User: I have a nanobody and a target, a cupin domain-containing protein from an Armatimonadota bacterium. Both chains are numbered straight through from the first residue.
Target sequence: MTKEYFMSEIHNLYEQIEFPKQGILSKTIHESPSGEVNLFMLPKGEKISGHTSSRDAAVFILRGEADFMLGENWHRVKPGDWFFMEAGLVHALNAVDDLVFMLTLFGS
Starting nanobody sequence: QVQLQESGGGLVQAGGSLRLSCAASGNIRSSDSMGWYRQAPGKEREFVAAIFGRDYIVYADSVKGRFTISRDNAKNTVYLQMNSLKPEDTAVYYCASASNDYWGQGTQVTVSS

Predicted structure:
Amino acid sequence: MTKEYFMSEIHNLYEQIEFPKQGILSKTIHESPSGEVNLFMLPKGEKISGHTSSRDAAVFILRGEADFMLGENWHRVKPGDWFFMEAGLVHALNAVDDLVFMLTLFGS
Amino acid sequence: QVQLQESGGGLVQAGGSLRLSCAASGNIRSSDSMGWYRQAPGKEREFVAAIFGRDYIVYADSVKGRFTISRDNAKNTVYLQMNSLKPEDTAVYYCASASNDYWGQGTQVTVSS
């Protein structure tokens, strides 16, 4: 039997924060045909280099500051910031301090 | 506990191809990220490619268009298809799990000119 993805559950994302010793940790919070939600934890100084996604995405910053590249422009982001990325938009990031963000990917 | 076993390294001429495999066993979950890093002698370990979540894939700039990461969930195995290899791709390639507390032993890739 597959996971019980029809059950509605409340997730406290702050309680799920943990940092890897090196690199990047992601946790799947939700997955369904309509999309997925992942929580990302990057220790200070970690980076994700420029890339694209085939799906539209939204980012919400829960903890820490980062520099996010959206297209060709860099933006400093902080807790509480939210932004949308169209499919195909090149993006990258550098964690300025210990960073936690929620990534929502729309569609399948 | 997670155990990672890499394979597929070797010696290849520039312009050639190799396919690395990383078989994972233990408490592997579909939510775990899996990725590849590499380290050349005298250099820091650098990110190569990773799959986050179901299919959110990121590549280092130096390998985009030449390397392809993929996963076979039925086998709990992540692959790195390396095409158009260059001498600067010479390194020990490591597979790592999401927490990066679990690393494979590394597999040597040597690209001759």
How does the nanobody sit?

Advisor: Mostly through its second loop, CDR2. Binder Phe52 rests against the target's Ile24, Ser26 and Phe40, while binder Tyr56 fills a pocket lined by Phe40, His51, Ser53, Leu103 and Leu105 and hydrogen-bonds to His51 and His91. Binder Arg54 forms a salt bridge with the target's Glu31, and binder Asp55 forms one with its Arg55. From CDR1, Ser33 hydrogen-bonds to the target's Ser26. CDR3 adds little. All of this, structures and binding effects alike, is computed; nothing has been measured.

User: The first candidate is S33L + R54H + V58S + N100D. Ser33 bonds to the target's Ser26, Arg54 pairs with Glu31, Val58 covers Ile48 and His51, and Asn100 in CDR3 grazes Ile24. Does this leave binding intact?

Advisor: No, it is predicted to impair binding badly, so the start remains the running best. The model finds no reliable placement for the new side chains. One likely factor is that histidine, mostly uncharged at neutral pH, is a weaker partner than arginine for Glu31, but four swaps came together.

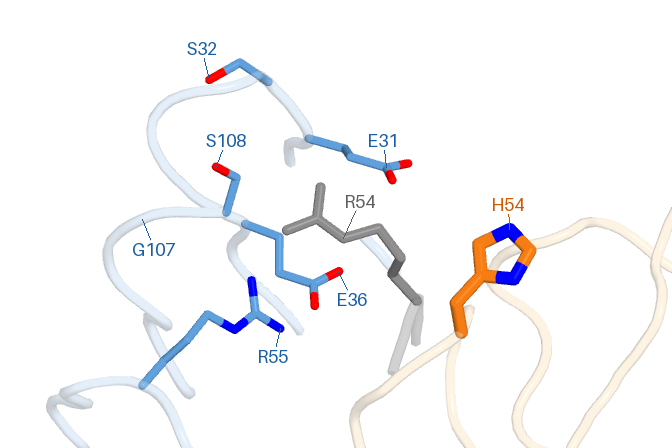
Close-up of R54H laid onto the earlier design's pose, with the old side chain gray, the new one orange and target residues including Glu31, Glu36 and Arg55 blue. Here and below, any dashes link polar atoms that lie close in one sampled model; the text counts only contacts that most of the models share.

User: Now R54G alone. Besides the salt bridge to the target's Glu31, Arg54 makes a backbone hydrogen bond to Glu36, though it also sits near the like-charged Arg55. Could the swap weaken the interaction with the target?

Advisor: Yes, it likely weakens it, and the running best stands. The interface is no longer confidently modelled. As this is a single swap, the predicted loss belongs to position 54, probably because glycine has no charged side chain to offer Glu31.

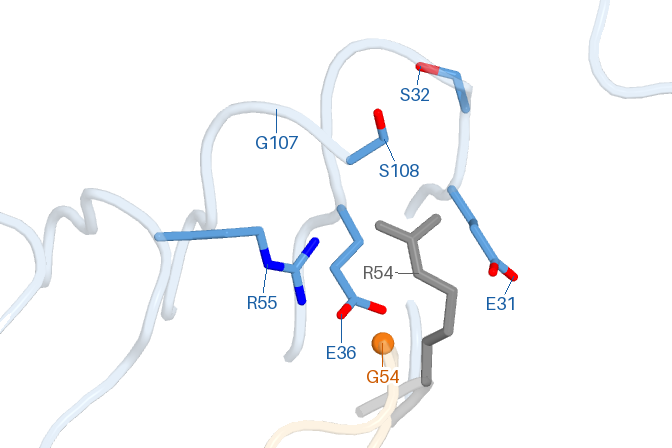
Close-up of R54G laid onto the earlier design's pose, with the target's Glu31, Glu36 and Arg55 among the residues drawn.

User: I'm tempted to drop S30W + S31Q + S33L + R54D from the panel. In CDR1, Ser30 has no steady contact, Ser31 grazes the target's Thr28 and Ser33 bonds to Ser26; Arg54 is the salt-bridge residue. Would that mean missing a better binder?

Advisor: No, drop it; predicted binding declines sharply, and the starting design stays in place. Again no dependable interface emerges. Aspartate at 54 probably repels the target's Glu31 and Glu36, though the three CDR1 swaps may share the blame.

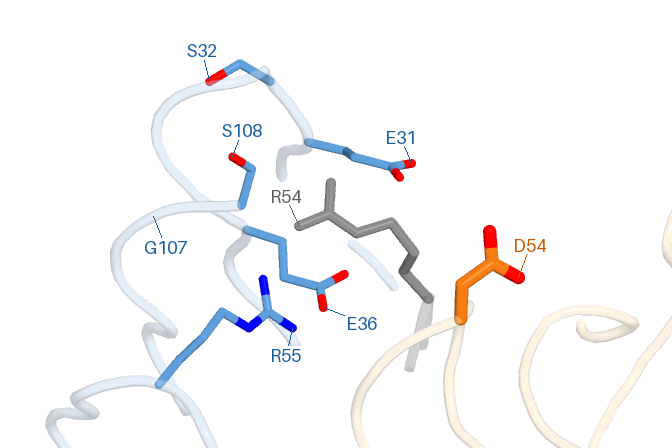
Close-up of R54D laid onto the earlier design's pose, with the target's Glu31, Glu36 and Arg55 among the residues drawn.

User: Next is Y59L + N100L. Tyr59, at the end of CDR2, makes a backbone hydrogen bond to the target's Ser49, and Asn100 only grazes Ile24. Does this pair leave binding intact?

Advisor: Yes, and it is predicted to improve it by a wide margin, so this candidate becomes the running best. Leu100 now rests against the target's Gln22 and Gly23, while Leu59 merely brushes Ser49. The pose shifts too: binder Ala98 gains a backbone pairing with Ile24, Ser99 reaches Pro20, and Arg54 gives up Glu31 for contact with Ser108. The greasy Leu100 probably helps by covering more surface, but the two swaps can't be separated.

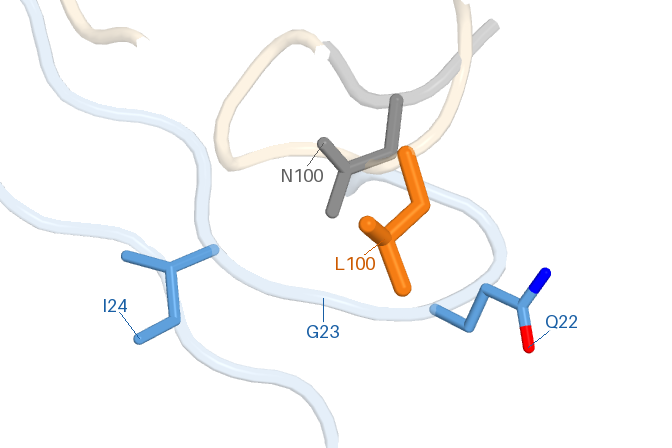
Close-up of N100L beside the target's Gln22, Gly23 and Ile24.

User: On that design, take V58I + A98R. Val58 covers the target's Ile48 and His51, and Ala98 pairs backbone to backbone with Ile24. Could this weaken the interaction with the target?

Advisor: Yes, it likely weakens it severely, and the running best is unchanged. Ile58 keeps both of valine's contacts. Arg98 gains a salt bridge to the target's Glu18 and touches Leu25, but its backbone pairing with Ile24 goes, as does Leu100's contact with Gly23. A long, charged side chain may simply disturb this part of CDR3; the new salt bridge evidently doesn't compensate.

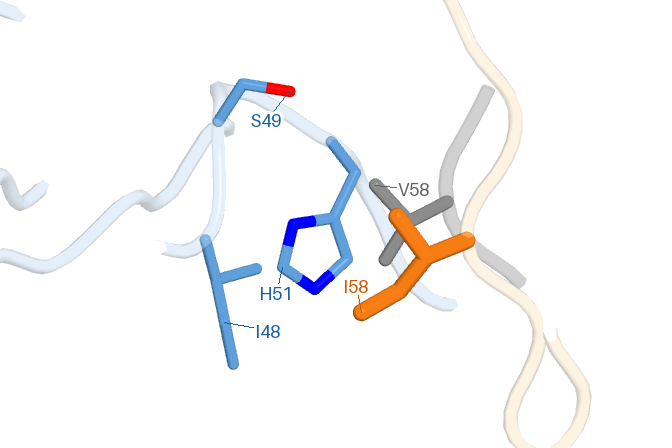
Close-up of V58I beside the target's Ile48, Ser49 and His51.

User: How about D32S + F52I + Y56L + S99R? Asp32 grazes the target's Ser26, and Phe52 lies on Ile24 and Phe40. Tyr56 fills its pocket and bonds to His51 and His91, while Ser99 touches Pro20 and Leu25 and pairs with Ile24's backbone. Should I drop it, or would I miss a better binder?

Advisor: Drop it; binding is predicted to fall a long way, and the running best holds. No trustworthy interface is left to inspect. Losing Phe52's aromatic ring beside Phe40 is a plausible contributor, but the set doesn't isolate it.

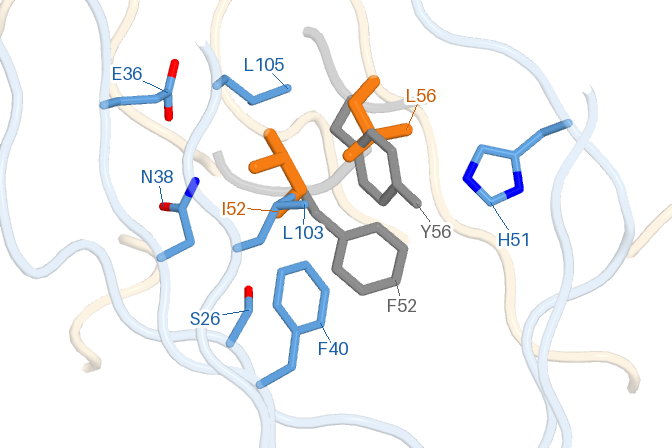
Close-up of Y56L and F52I, with the target's Phe40, His51, Leu103 and Leu105 among the residues drawn.

User: Then F52L by itself, at the same CDR2 position against the target's Ile24 and Phe40. Does it leave binding intact?

Advisor: No, it is predicted to impair binding severely, so the running best carries on. Here the single swap does assign the loss to position 52, even without a confident pose. Leucine is greasy too, so the likely need is for phenylalanine's flat, larger ring.

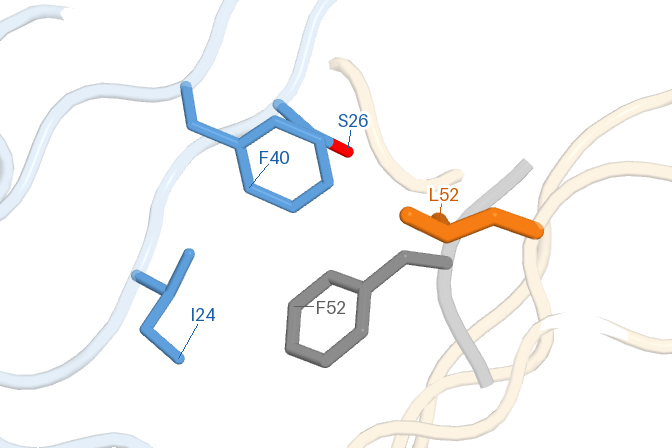
Close-up of F52L beside the target's Ile24, Ser26 and Phe40.

User: Consider S33Y + R54L + D55S + Y56F. Ser33 now only grazes the target's Ser26. Arg54 keeps its backbone bond to Glu36 and touches Ser108, Asp55 holds Arg55 in a salt bridge, and Tyr56 fills its pocket. Could this weaken the interaction?

Advisor: Yes, very markedly by the prediction, and the running best stays. The modelled interface can't be relied on. Serine at 55 has no negative charge to pair with the target's Arg55, which probably hurts, though four positions changed at once.

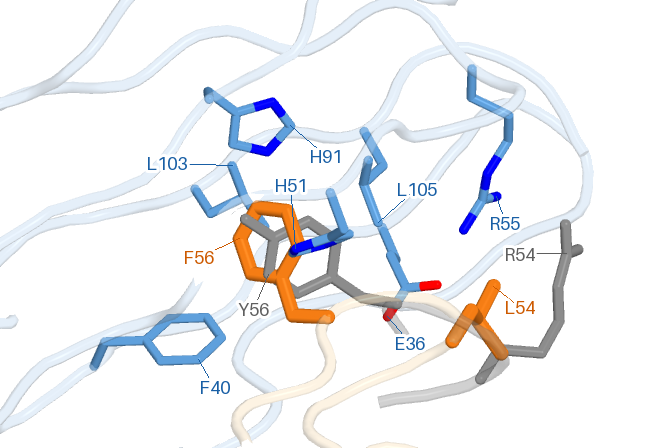
Close-up of Y56F and R54L, with the target's Glu36, Phe40, His51 and Arg55 among the residues drawn.

User: What about D101N alone? Asp101, late in CDR3, has no steady contact with the target. If I drop it, do I miss a better binder?

Advisor: No, drop it; predicted binding declines greatly, and the running best remains. Asn101 only brushes the target's Lys21, and binder Leu59 even regains a backbone bond to Ser49. The contacts don't explain the result. The clear chemical change is the lost negative charge, which may matter.

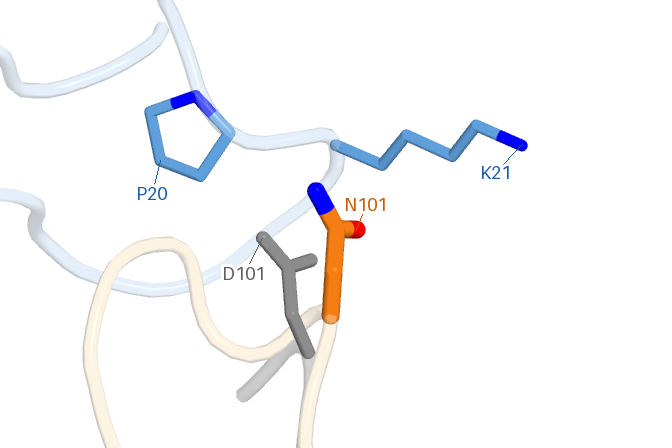
Close-up of D101N beside the target's Pro20 and Lys21.

User: Try G53D + A98R + L100N + D101K. Gly53 in CDR2 grazes the target's Thr28, Glu36 and Asn38. In CDR3, Ala98 pairs with Ile24, Leu100 rests on Gln22 and Gly23, and Asp101 has no steady contact. Does binding stay intact?

Advisor: No, it is predicted to suffer badly, leaving the running best as it was. None of the new residues has a confident placement. Asn100 gives up leucine's greasy surface, one likely cost among several.

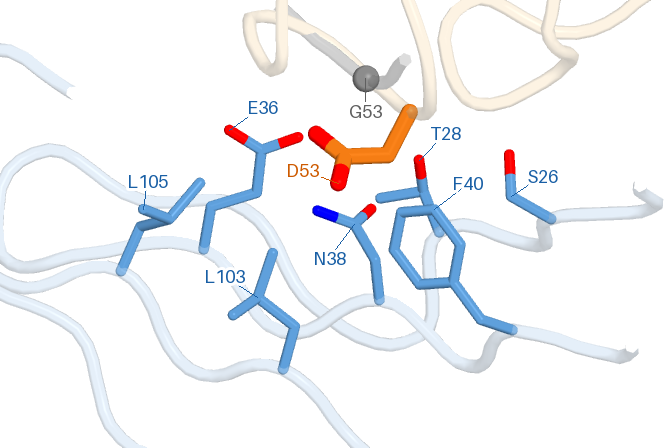
Close-up of G53D laid onto the earlier design's pose, with the target's Thr28, Glu36 and Asn38 among the residues drawn.

User: Next, S31T + Y56M + A98L + S99D. Ser31 has no steady contact and Tyr56 fills its pocket with bonds to the target's His51 and His91. Ala98 and Ser99 both pair with Ile24's backbone, and Ser99 also touches Pro20 and Leu25. Could this weaken the interaction?

Advisor: Unlikely; it should strengthen it, and this candidate is the new running best. Met56 keeps only His51 and Leu103, so the gain probably arises elsewhere. Thr31 makes a backbone bond to the target's Thr28 and touches Glu31, Leu98 pairs with Ser26's backbone, and Asp99's side chain bonds to Thr28. The pose shifts, Leu100 leaves Gln22 and Gly23, and no single swap can take the credit. Polar Asp99 finding a polar partner is one plausible help.

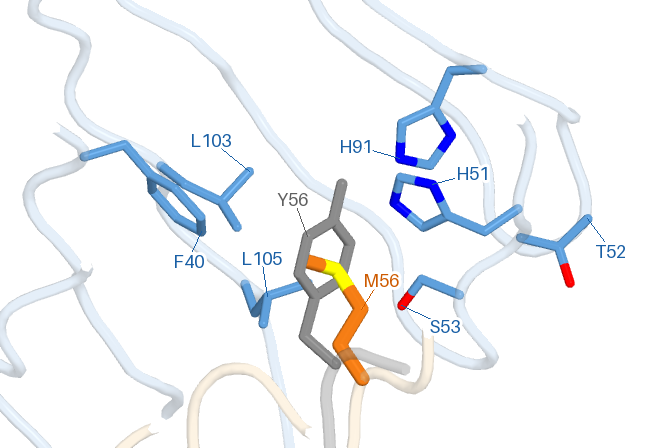
Close-up of Y56M, with the target's Phe40, His51, His91 and Leu103 among the residues drawn.

User: From there, S30T + R54T + D55Y + D99Y. Ser30 has no steady contact. Arg54 bonds through its backbone to the target's Glu36 and touches Ser108, Asp55 pairs with Arg55, and Asp99 bonds to Thr28. Would dropping this one miss a better binder?

Advisor: No, drop it; predicted binding falls steeply, and the running best is kept. Thr30 still finds nothing steady, Thr54 bonds to Glu36, Tyr55 lies on Glu36, Arg55 and Leu105, and Tyr99 rests on Lys27. Tyr55 touches more of the target than aspartate did, but probably can't replace its charge opposite Arg55.

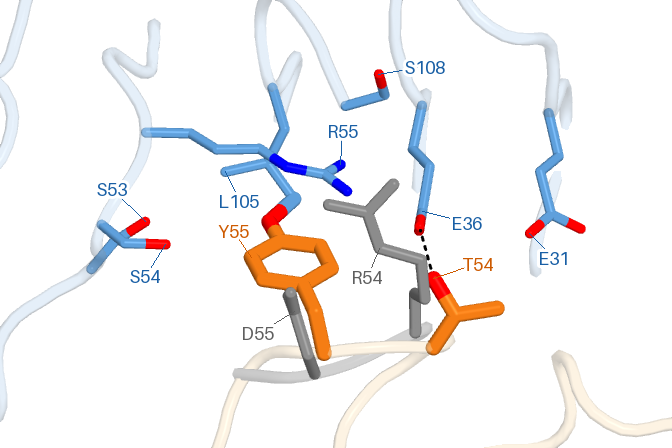
Close-up of R54T and D55Y, with the target's Glu31, Glu36, Arg55 and Leu105 among the residues drawn.

User: Now T31A alone. Thr31, in CDR1, touches the target's Glu31 and makes a backbone hydrogen bond to Thr28. Does the swap leave binding intact?

Advisor: Yes, and it is predicted to improve it, making this the running best. Ala31 keeps the backbone bond and the Glu31 contact and adds Tyr5. Its neighbor Ser30 now bonds to Glu4. The swap stands alone, so the predicted gain is its own; a small, nonpolar side chain probably suits the spot beside Tyr5.

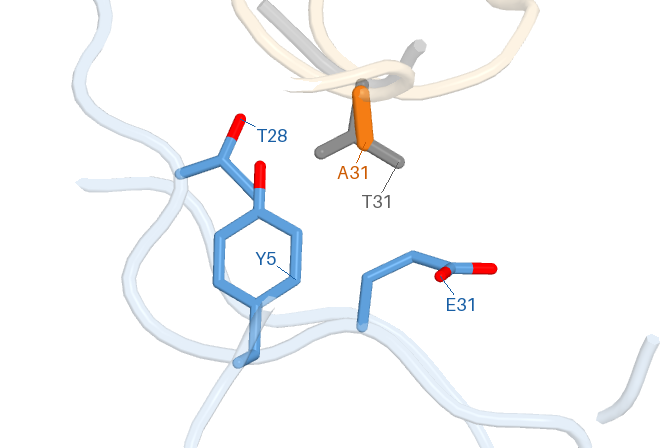
Close-up of T31A beside the target's Tyr5, Thr28 and Glu31.

User: Building on that, R29S + S33N + V58I + D101G. In CDR1, Arg29 touches the target's Glu4 and Tyr5 and bonds to Thr28's backbone, while Ser33 bonds to Ser26. Val58 covers Ile48 and His51, and Asp101 now rests on Pro20 and Leu25. Could this weaken the interaction?

Advisor: Yes, it likely weakens it drastically, so the running best doesn't move. The model commits to no clear interface. Ser29 is short and uncharged, probably a poor stand-in for arginine beside Glu4, but the swaps aren't separable.

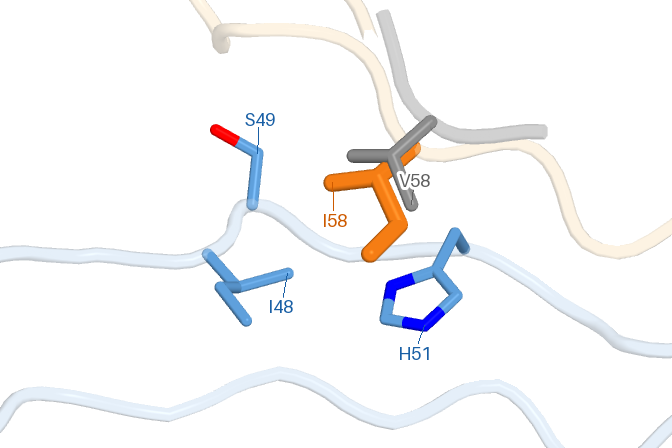
Close-up of V58I beside the target's Ile48, Ser49 and His51.

User: And S30K + D32L + G53R + I57T? Ser30 bonds to the target's Glu4 and Asp32 to Tyr5. Gly53 grazes Thr28, Glu36 and Asn38, and Ile57 grazes His51. Should it leave the panel, or is it a better binder?

Advisor: Let it go; binding is predicted to drop far below the running best, which stays. No firm contacts can be read from the model. Leucine's side chain can't replace Asp32's hydrogen bond to Tyr5, a likely part of the loss.

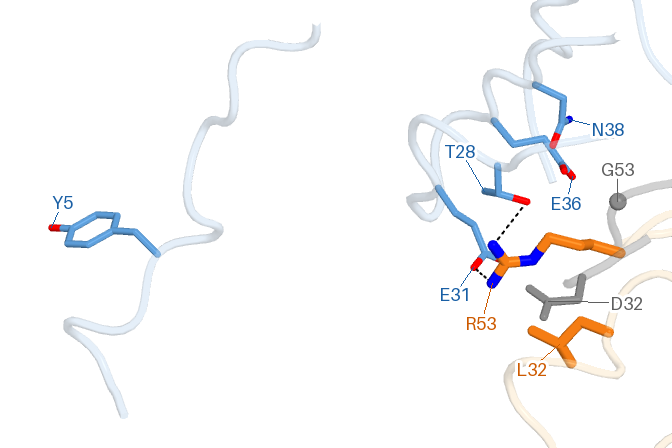
Close-up of G53R and D32L, with the target's Tyr5, Thr28, Glu31 and Glu36 among the residues drawn.

User: Take D32L + D101L. Asp32 bonds to the target's Tyr5, and Asp101 rests on Pro20 and Leu25. Does binding stay intact?

Advisor: No, it is predicted to be greatly impaired, and the running best survives. Leu32 has no steady contact, and the neighboring bonds from Arg29 to Thr28 and Ser30 to Glu4 vanish. Leu101 keeps both of aspartate's contacts. Losing Asp32's polar group probably contributes, though the pair can't be split.

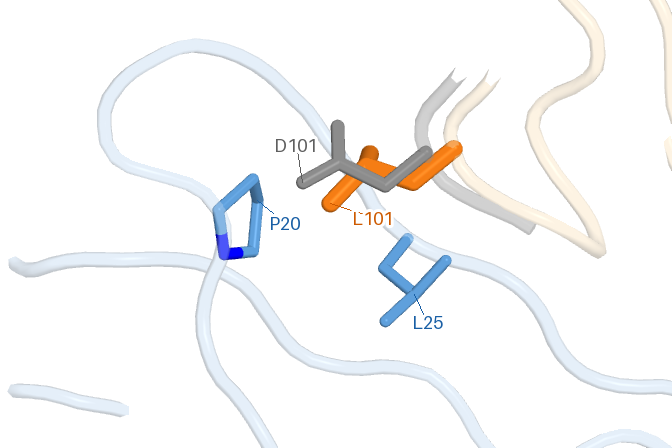
Close-up of D101L beside the target's Pro20 and Leu25.

User: So which design is the overall best?

Advisor: The T31A candidate, predicted to bind far better than the start. It differs by S31A, Y56M, Y59L, A98L, S99D and N100L.
Final nanobody sequence: QVQLQESGGGLVQAGGSLRLSCAASGNIRSADSMGWYRQAPGKEREFVAAIFGRDMIVLADSVKGRFTISRDNAKNTVYLQMNSLKPEDTAVYYCASLDLDYWGQGTQVTVSS

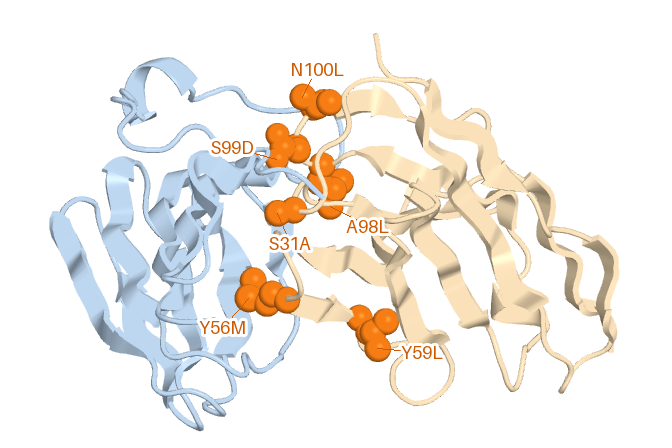
The whole final complex, with the target pale blue, the binder pale orange and the side chains that differ from the start as orange spheres.

User: What does this target want from a binder?

Advisor: The predictions favor a CDR2 anchored by Phe52 on the target's Ser26, Phe40 and Ile48. Leucine alone fails there, so keep the aromatic ring. Position 54 wants arginine, which faces Glu31 in the final model: glycine alone is worse, and every other replacement sits in a losing set. Asp55 opposite the target's Arg55 looks worth keeping, though it was only changed in company. Position 56 tolerates methionine in an improved set, so tyrosine isn't essential.

In CDR1, position 31 favors a small side chain, with alanine predicted better than threonine. Keep Arg29, Ser30, Asp32 and Ser33, which meet the target's Glu4, Tyr5, Ser26 and Thr28; their replacements all lost, but always alongside other swaps.

In CDR3, keep Asp101, since even asparagine alone is predicted to be much worse, for reasons the contacts leave open. Leucines at 98 and 100 and aspartate at 99 came in with improved sets, so their separate worth is unproven. Avoid arginine at 98, and avoid adding a side chain at Gly53: both appear only in losing sets, a caution rather than proof.